The target was an HPr family phosphocarrier protein.

Target sequence: MKIIDYVITDPEGVHALPAGGLVKLAQSFSSTITAKGNGQETDVKHVFGLVGLGVKCGQTLSITFAGEDEDQAADALYRYLKDNL

Starting nanobody, numbered sequentially along the chain: ELQLVESGGGLVQAGGSLTVSCAASGRISSLPVMGWSRQAPGKERELVAGINRDGSLIYADSVKGRFTISRDNAKNTLYLQMNSLKPEDTAMYYCAAVEKRRRGDGWILLDPYWGQGTQVTVSG

Here is the predicted structure of the unmutated complex.
């Protein structure tokens, strides 16, 4: 199991285009991927769950990865977060 | 189980306006998020607009400034006002709602409920 904690830096928070890209990237891995924020959690299957967490700029998005490709998934999603959020 | 029914779609000329509505079978005021997605033929479904429980608004870049999402909690209805419509906006528009369930001392957001969609066609 891998866990990343990422502080959102985009002034608009987890908004539509980067959220959609994050979900699409997550779907390319076989690991179970769960996002947490604001006392809520969702699996990263589609964009409404992710934006529904309501994580804003300066708040932490926590992501948990569990599966055979968990290391690759964590590296990919962390890089995506740094580049886009 | 929450059910969503979209209405208000139709044929409109480019530059025109249209409002689509989504009637929910239950209370929407406590939902973590509701919103609209659309799907054009041969394309993936994309998020158009969302509204969180705290009133925060989310728009796709392609519709910012032209579309307005709103909700009427008393009528359990979500709206999307679409102005300055373009042929690229032609799609089936789907209403989505996310419920939450208690899990320990936190909440889990469930997979969204979807309506059947309402077709918006922009000619021109």
């Amino acid at each position: 199991m891998k866990i990343i904690d990422y502080v959102i830096t985009d002034p608009e928070g987890v908004h539509a285009l980067p959220a959609g890209g994050l979900v699409k990237l997550a779907q390319s891995f076989s690991s179970t991927i769960t996002a947490k924020g604001n006392g809520q959690e969702t699996d990263v299957k589609h964009v409404f769950g992710l934006v529904g967490l309501g994580v804003k700029c300066g708040q932490t998005l926590s992501i948990t990865f569990a599966g055979e490709d968990e290391d690759q998934a964590a590296d990919a999603l962390y890089r995506y977060l740094k580049d886009n959020l | 189980e929450l059910q969503l029914v979209e209405s208000g779609g139709g044929l409109v000329q480019a530059g025109g306006s249209l409002t689509v509505s989504c009637a929910a079978s239950g209370r929407i005021s406590s939902l973590p998020v509701m919103g609209w997605s659309r799907q054009a033929p041969g394309k993936e479904r994309e998020l158009v607009a969302g509204i969180n429980r705290d009133g925060s608004l989310i728009y796709a870049d392609s519709v910012k400034g032209r579309f307005t999402i709103s909700r009427d909690n008393a009528k359990n209805t979500l709206y999307l006002q679409m102005n300055s419509l373009k042929p690229e906006d032609t799609a089936m528009y789907y209403c989505a709602a996310v419920e939450k369930r208690r899990r320990g001392d936190g909440w889990i957001l469930l997979d969204p409920y979807w309506g059947q969609g309402t077709q918006v066609t922009v000619s021109g």

All structures and binding outcomes here were computed, and none was checked by experiment.

## Step 1: Val98Ser

Val98, in the binder's CDR3, rested against Phe48 on a target helix and was swapped for serine. Honestly, the Val98Ser mutant looked like a step backward in the prediction. Serine only grazed the ring, which suggested that Phe48 needed a larger, nonpolar neighbour. The starting design remained the parent sequence.

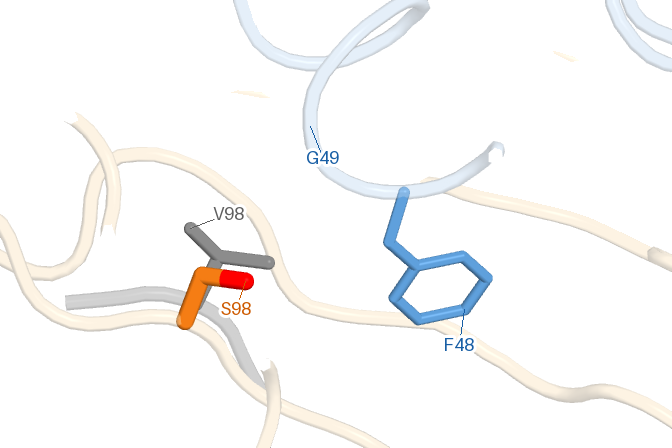
Val98Ser beside target Phe48 and Gly49, with the old side chain in gray, the new one in orange and target residues in blue. Dashes in these pictures mark polar contacts in a single prediction; some don't hold up in repeat predictions, and the text doesn't count them.

## Step 2: Ala96Leu and Leu109Ile

In CDR3, Ala96 touched target Phe48, while Leu109 lay against target Gln40, Thr42, Gly52 and Leu53 and shared a backbone hydrogen bond with Glu41. Engineered into the parent sequence, Ala96Leu and Leu109Ile greatly loosened predicted binding and were dropped. The binder could not be placed reliably, leaving no contacts to interpret. Crowding of Phe48 or a poor fit of the β-branched isoleucine could have been responsible.

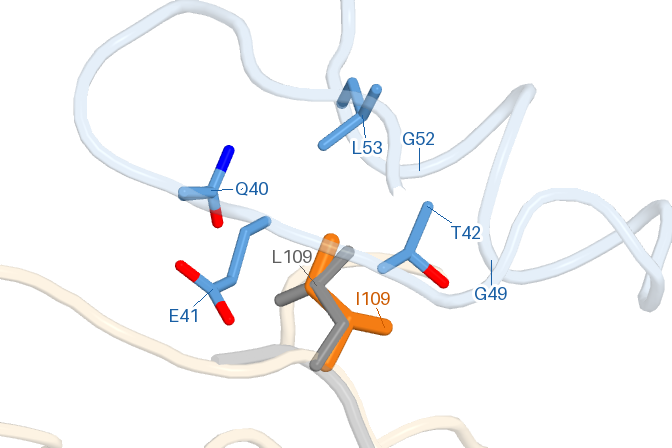
Leu109Ile with target Gln40, Glu41, Thr42, Gly49, Gly52 and Leu53.

## Step 3: Ile58Pro and Ile108Trp

Ile58 in CDR2 contacted target Ala16 and Val51, and Ile108 in CDR3 leaned on target Glu41. Ile58Pro with Ile108Trp was flagged as making little difference to predicted affinity, and the parent sequence stayed. Proline met target His15 instead, while tryptophan spread over Thr34, Glu41, Thr42 and Asp43. Binder Leu57 picked up target Val51, but binder Leu47 lost target Val47. Gains and losses may simply have cancelled.

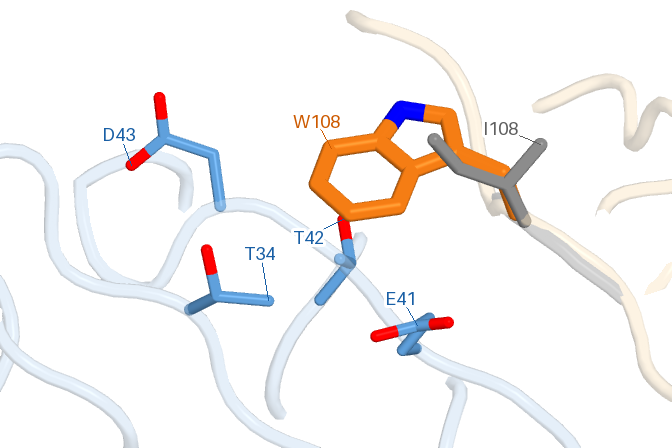
Ile108Trp with target Thr34, Glu41, Thr42 and Asp43.

## Step 4: Arg103Tyr and Gly106Ala

Arg103 in CDR3 formed a salt bridge with target Glu41, and nearby Gly106 brushed target Gly39. Once Arg103Tyr and Gly106Ala were introduced, the modelled interaction weakened, so neither was kept. Tyrosine found no lasting partner, and alanine only just reached Glu41. Losing the charge pair seemed the likeliest cause, although the swaps were not separated.

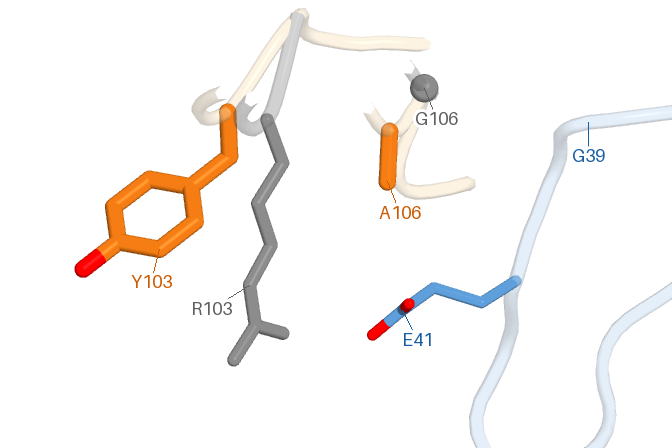
Gly106Ala and Arg103Tyr near target Gly39 and Glu41.

## Step 5: Leu109His and Asp111Phe

Binder Leu109 bridged the target strand around Glu41 and the helix around Gly52, while Asp111, also in CDR3, paired with target Lys45. Leu109His with Asp111Phe was unfavorable for predicted binding and was set aside. Histidine merely skimmed Glu41 and Thr42, and phenylalanine offered no stable contact in place of the salt bridge. Binder Trp107 also lost its backbone bonds to target Gly39 and Glu41, and binder Lys64 its salt bridge to target Glu12. A polar ring at 109 may have unseated the loop, though either swap could have contributed.

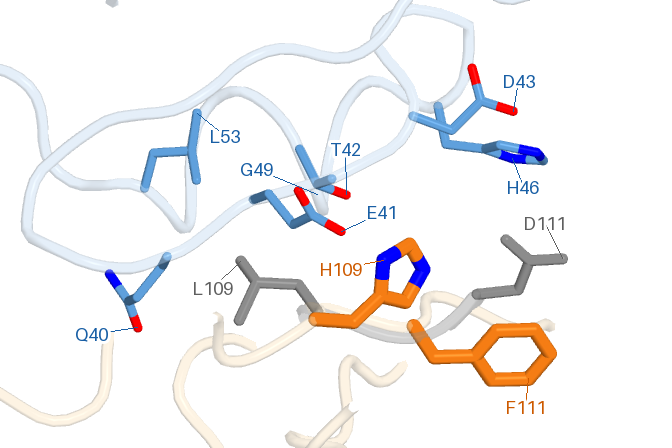
Leu109His and Asp111Phe with target Gln40 to Asp43, His46, Gly49 and Leu53.

## Step 6: Val98Tyr and Leu109Val

These CDR3 swaps enlarged Val98, which touched target Phe48, and shortened Leu109, which sat between the target's strand and helix. Frankly, the double mutant looked like a large step backward in the prediction, and it was discarded. No trustworthy arrangement of the complex emerged. Tyrosine may have been too bulky beside Phe48, or valine too short to span the groove, but there were no contacts to confirm either idea.

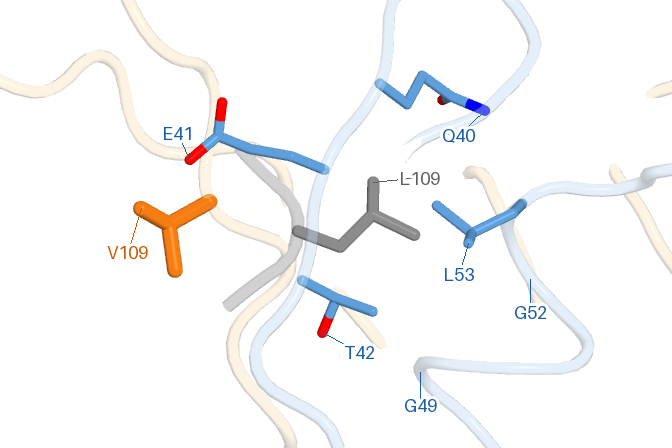
Leu109Val, overlaid on the parent's pose, with target Gln40 to Thr42, Gly49, Gly52 and Leu53.

## Step 7: Leu109Phe

This time binder Leu109, with its contacts to target Gln40, Thr42, Gly52 and Leu53, was changed alone. Built into the parent sequence, Leu109Phe tightened predicted binding and was carried forward. The ring kept those contacts and added target Gly49, and the backbone bond to Glu41 survived. Binder Leu47 also reached target Val51, and binder Asp111 hydrogen-bonded to target His46. Glycines leave a hollow on a helix face, and a broad, flat ring probably covered this one better than leucine had.

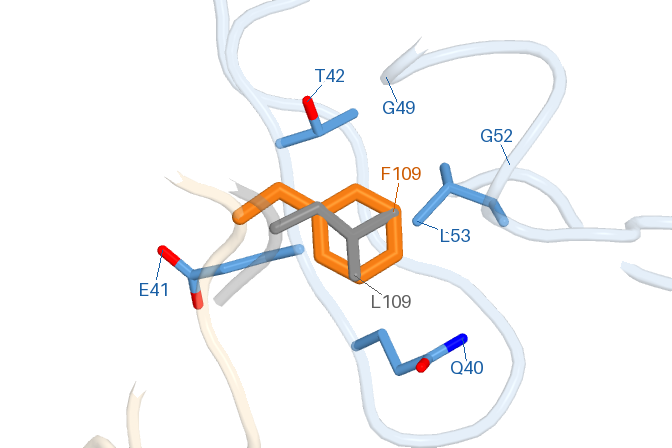
Leu109Phe among target Gln40, Glu41, Thr42, Gly49, Gly52 and Leu53.

## Step 8: Pro32Ala and Phe109Leu

Pro32 in CDR1 lightly touched target Gln40 and Gly52, at the edge of the groove occupied by binder Phe109. Pro32Ala with Phe109Leu was flagged for a predicted loss of affinity and was not adopted. Alanine had no consistent contact, while leucine reached the same target residues as phenylalanine. The list of partners therefore explained little, but the loss was consistent with undoing the previous step.

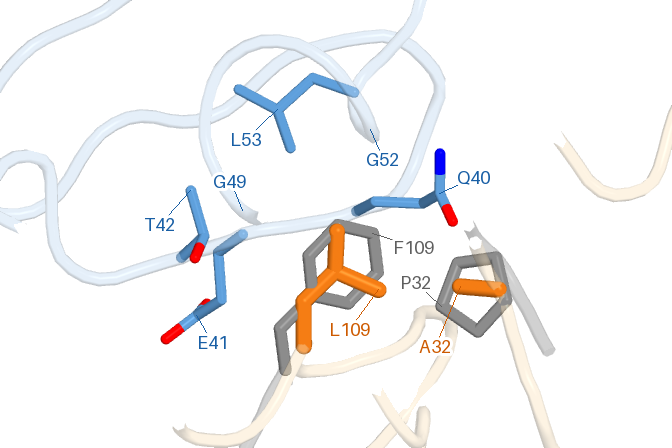
Phe109Leu and Pro32Ala with target Gln40 to Thr42, Gly49, Gly52 and Leu53.

## Step 9: Asn52Leu and Phe109Leu

Asn52 in CDR2 hydrogen-bonded to the backbone of target Val51, and binder Phe109 filled the groove. With Asn52Leu and Phe109Leu introduced, the modelled interaction persisted at about the same strength, and the parent sequence was retained. Binder Leu52 made glancing contact with target Val51, Gly52, Gly54 and Lys56. Leu109 stayed in the groove, its backbone now also bonding to target Thr42. Since leucine had been the poorer residue at 109, Asn52Leu may have made up the difference.

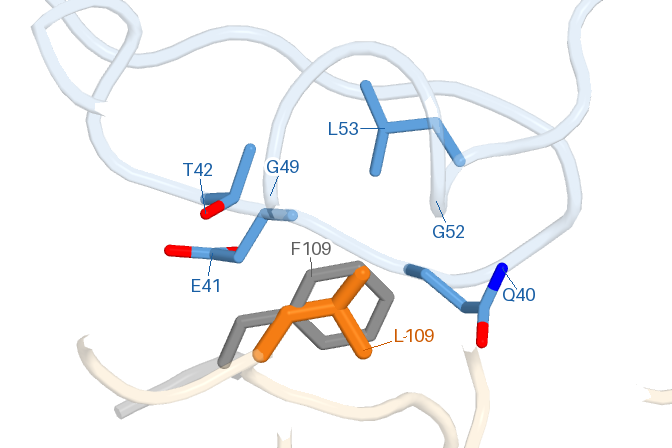
Phe109Leu with target Gln40 to Thr42, Gly49, Gly52 and Leu53.

## Step 10: Asn52Leu and Trp107Tyr

Binder Asn52, bonded to target Val51, was now swapped along with CDR3 Trp107, which lay against target Gln40 and paired its backbone with Gly39 and Glu41. The Asn52Leu and Trp107Tyr mutant honestly looked like an improvement in the prediction, and it became the parent sequence. Leucine settled against target Gly52, while tyrosine gave up the Gln40 contact but kept the backbone pairing. Nonpolar cover for the helix was a plausible reason, in line with step 9, though tyrosine could have shared the credit.

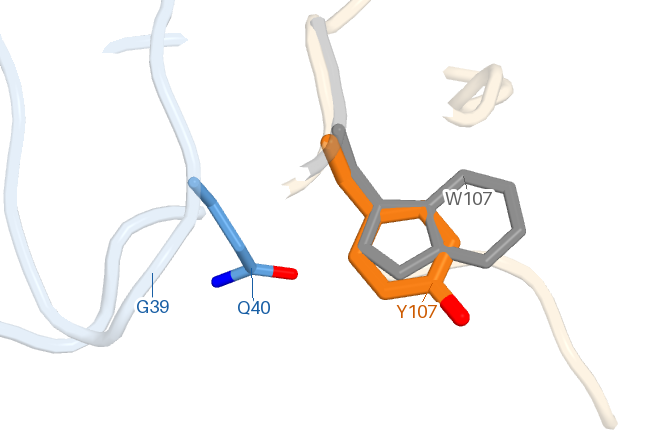
Trp107Tyr beside target Gly39 and Gln40.

## Step 11: Pro32Ala and Phe109Leu revisited

In the new parent sequence, Pro32 still skirted target Gln40 and Gly52, and Phe109 still spanned the groove. Engineered into this background, Pro32Ala and Phe109Leu loosened predicted binding and were left behind. Alanine kept a faint touch on Gly52, and leucine again had the same partners as phenylalanine. How fully the groove was filled may have mattered more than which residues were reached, and losing proline's rigidity may have added to the cost.

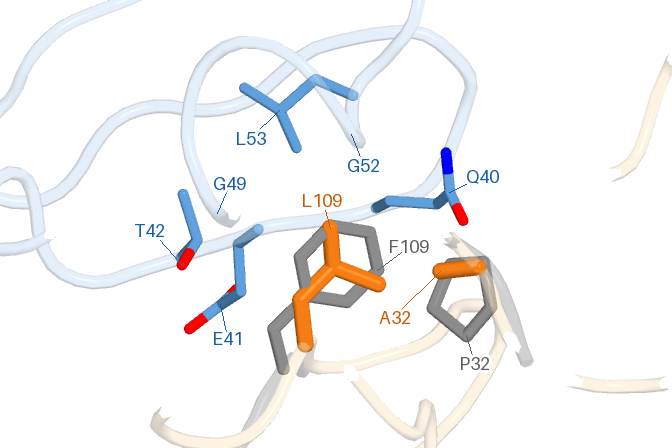
Phe109Leu and Pro32Ala near target Gln40 to Thr42, Gly49, Gly52 and Leu53.

## Step 12: Val33Met and Pro112His

Val33 in CDR1 sat against target Phe48 and Gly52, and Pro112 in CDR3 against target His46. Val33Met with Pro112His was flagged for a large loss of computed affinity and was rejected. Locally, methionine added target Val51 and histidine gained a hydrogen bond to His46. However, binder Tyr107 lost its backbone bonds to target Gly39 and Glu41, and binder Ile108 paired with Glu41 instead. The larger side chains had apparently pushed CDR3 out of register with the target strand.

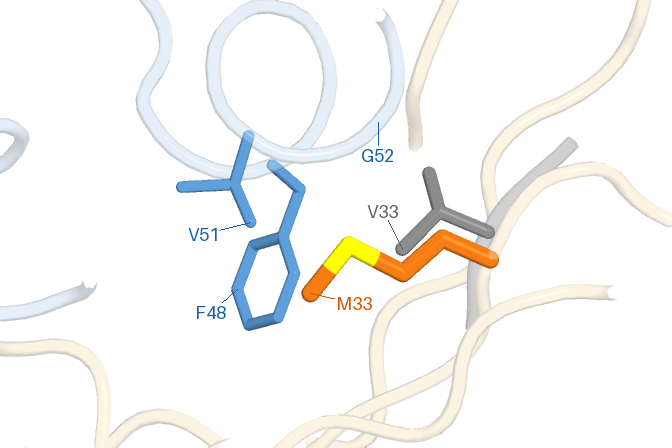
Val33Met with target Phe48, Val51 and Gly52.

## Step 13: Gly106Ile

Gly106 in CDR3 had only a marginal contact with target Gly39. Gly106Ile was about neutral for predicted binding, so the parent sequence kept its glycine. Isoleucine stretched across target Lys36, Gly39, Gln40 and Glu41, so there was evidently room for it. A hydrophobic side chain perhaps gained little on this polar surface, or the gain was offset by restricting the backbone.

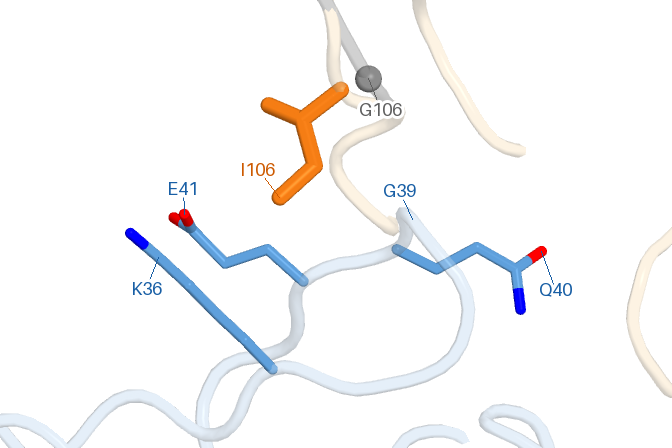
Gly106Ile with target Lys36, Gly39, Gln40 and Glu41.

## Step 14: Pro32Asn and Gly35Phe

Both of these CDR1 residues made only light contact, Pro32 with target Gln40 and Gly52, and Gly35 with target Phe48. Once Pro32Asn and Gly35Phe were introduced, the predicted interaction weakened sharply, and the pair was dropped. The binder's position was too uncertain to read. A ring at 35 might have taken the space that Phe48 needed, but the loss of proline could not be excluded as a cause.

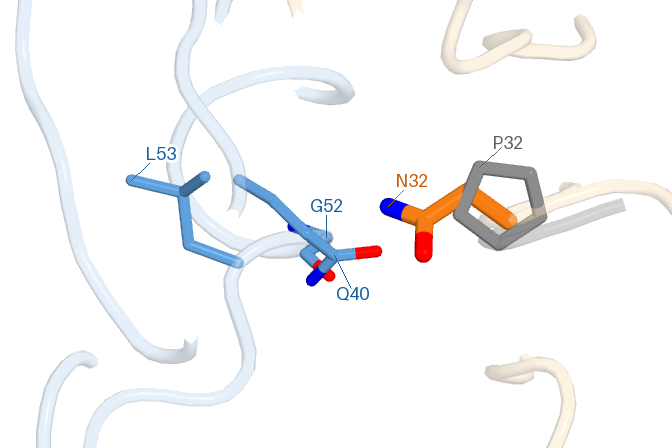
Pro32Asn, overlaid on the parent's pose, with target Gln40, Gly52 and Leu53.

## Step 15: Gly106Ile and Asp111Pro

In CDR3, Gly106 grazed target Gly39 and Asp111 hydrogen-bonded to target His46. Gly106Ile with Asp111Pro was favorable for predicted binding, and both entered the parent sequence. Isoleucine covered the same patch as in step 13, while proline scarcely reached His46. Because Gly106Ile alone had been neutral, proline seemed to make the difference, by itself or in concert with isoleucine. Its contacts did not explain why, but it may have stiffened the loop in its bound shape.

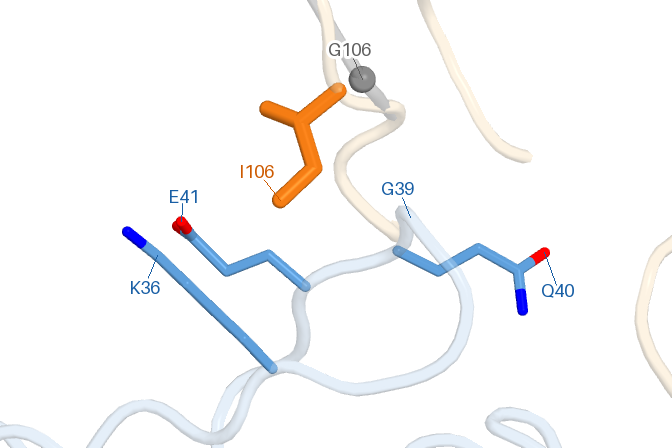
Gly106Ile beside target Lys36, Gly39, Gln40 and Glu41.

## Step 16: Pro32His

Binder Pro32, on the fringe of target Gln40 and Gly52, was now swapped alone. In truth, the Pro32His mutant looked like a setback in the prediction, and proline stayed. Histidine pressed against Gly52 and hydrogen-bonded to its backbone, and binder Glu44 and Lys100 gained contacts with target Lys24 and Gln40, respectively. Yet binder Val33 lost Gly52, and binder Asp54 lost its salt bridge to target Lys56. The new contacts seemed to have displaced more useful ones.

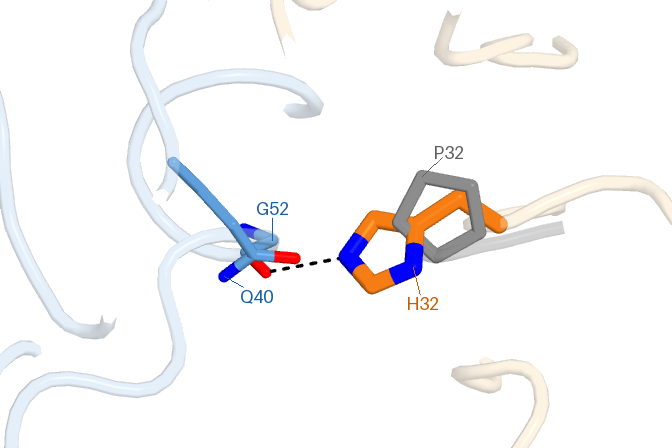
Pro32His with target Gln40 and Gly52.

## Step 17: Ala96Val

Ala96, at the base of CDR3, was among the binder residues surrounding target Phe48. Engineered into the parent sequence, Ala96Val roughly preserved predicted binding and was not carried forward. Valine still touched Phe48, but framework Trp114 no longer did, and framework Leu47 lost target Val51. The extra bulk appeared to redistribute the packing without improving it.

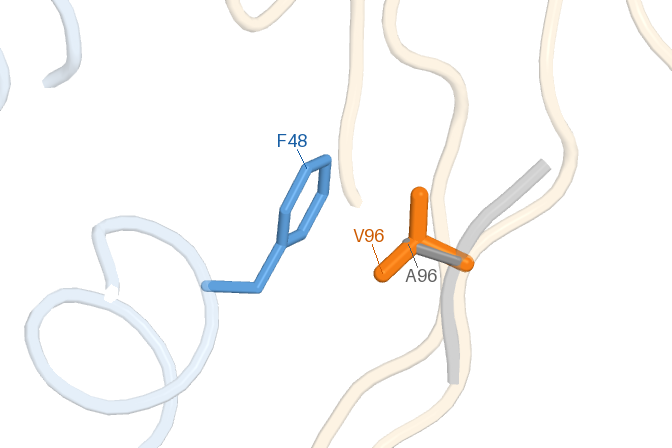
Ala96Val next to target Phe48.

## Step 18: Ile106His and Pro111Tyr

In CDR3, Ile106 covered target Lys36, Gly39, Gln40 and Glu41, while Pro111 lay just within reach of target His46. Ile106His with Pro111Tyr was flagged for a predicted affinity loss and was not kept. Histidine held on to Gly39 and hydrogen-bonded to Glu41 but gave up Lys36 and Gln40, and tyrosine lay against His46. The result fitted a role for proline in shaping the loop, although reduced coverage at 106 could also have mattered.

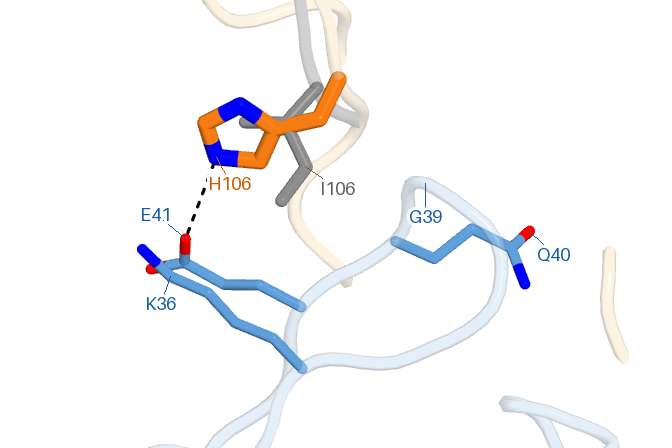
Ile106His with target Lys36, Gly39, Gln40 and Glu41.

## What the predictions favored

The best design came from step 15. It carried Asn52Leu, Gly106Ile, Trp107Tyr, Leu109Phe and Asp111Pro, had a confidently modelled interface, and was predicted to bind far better than the starting nanobody.

Final sequence: ELQLVESGGGLVQAGGSLTVSCAASGRISSLPVMGWSRQAPGKERELVAGILRDGSLIYADSVKGRFTISRDNAKNTLYLQMNSLKPEDTAMYYCAAVEKRRRGDIYIFLPPYWGQGTQVTVSG

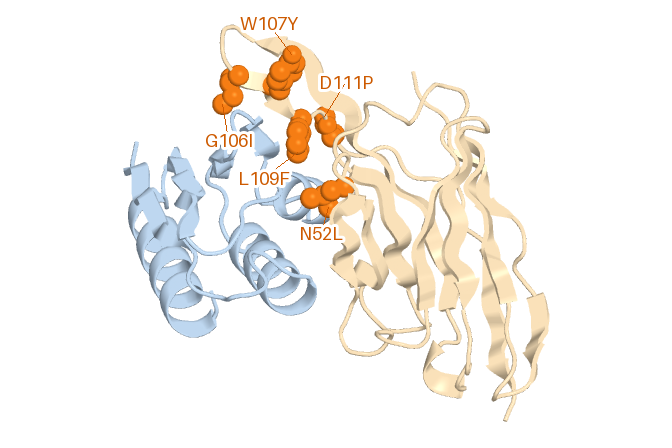
The whole final complex, with the target in pale blue, the binder in pale orange and side chains that differ from the start as orange spheres.

The predictions favored a snug, nonpolar enclosure for target Phe48, formed by binder Val33, Leu47, Ala96, Val98 and Trp114. Valine was tolerated at 96, serine at 98 was a loss, and every variant that put a much larger residue near Phe48 fared far worse, though each also carried another swap. In the groove between the target's strand and helix, binder position 109 did best with phenylalanine, the only gain from a lone swap. Leucine was serviceable there, whereas variants with histidine or β-branched residues did poorly.

Along the target strand, the favored designs kept the backbone of binder residue 107 paired with Gly39 and Glu41, and that of 109 with Glu41, leaving room for isoleucine at 106. The best also had nonpolar Leu52 and Ile58 over the target's helical face and Pro112 against target His46. Salt bridges ran from binder Glu44, Asp54 and Lys64 to target Lys24, Lys56 and Glu12, respectively. Prolines at binder positions 32 and 111 were favored despite making little contact, probably because they held the loops in shape. The changes to avoid, by these predictions, were crowding Phe48, underfilling the groove, and adding side-chain contacts at the expense of the backbone pairing.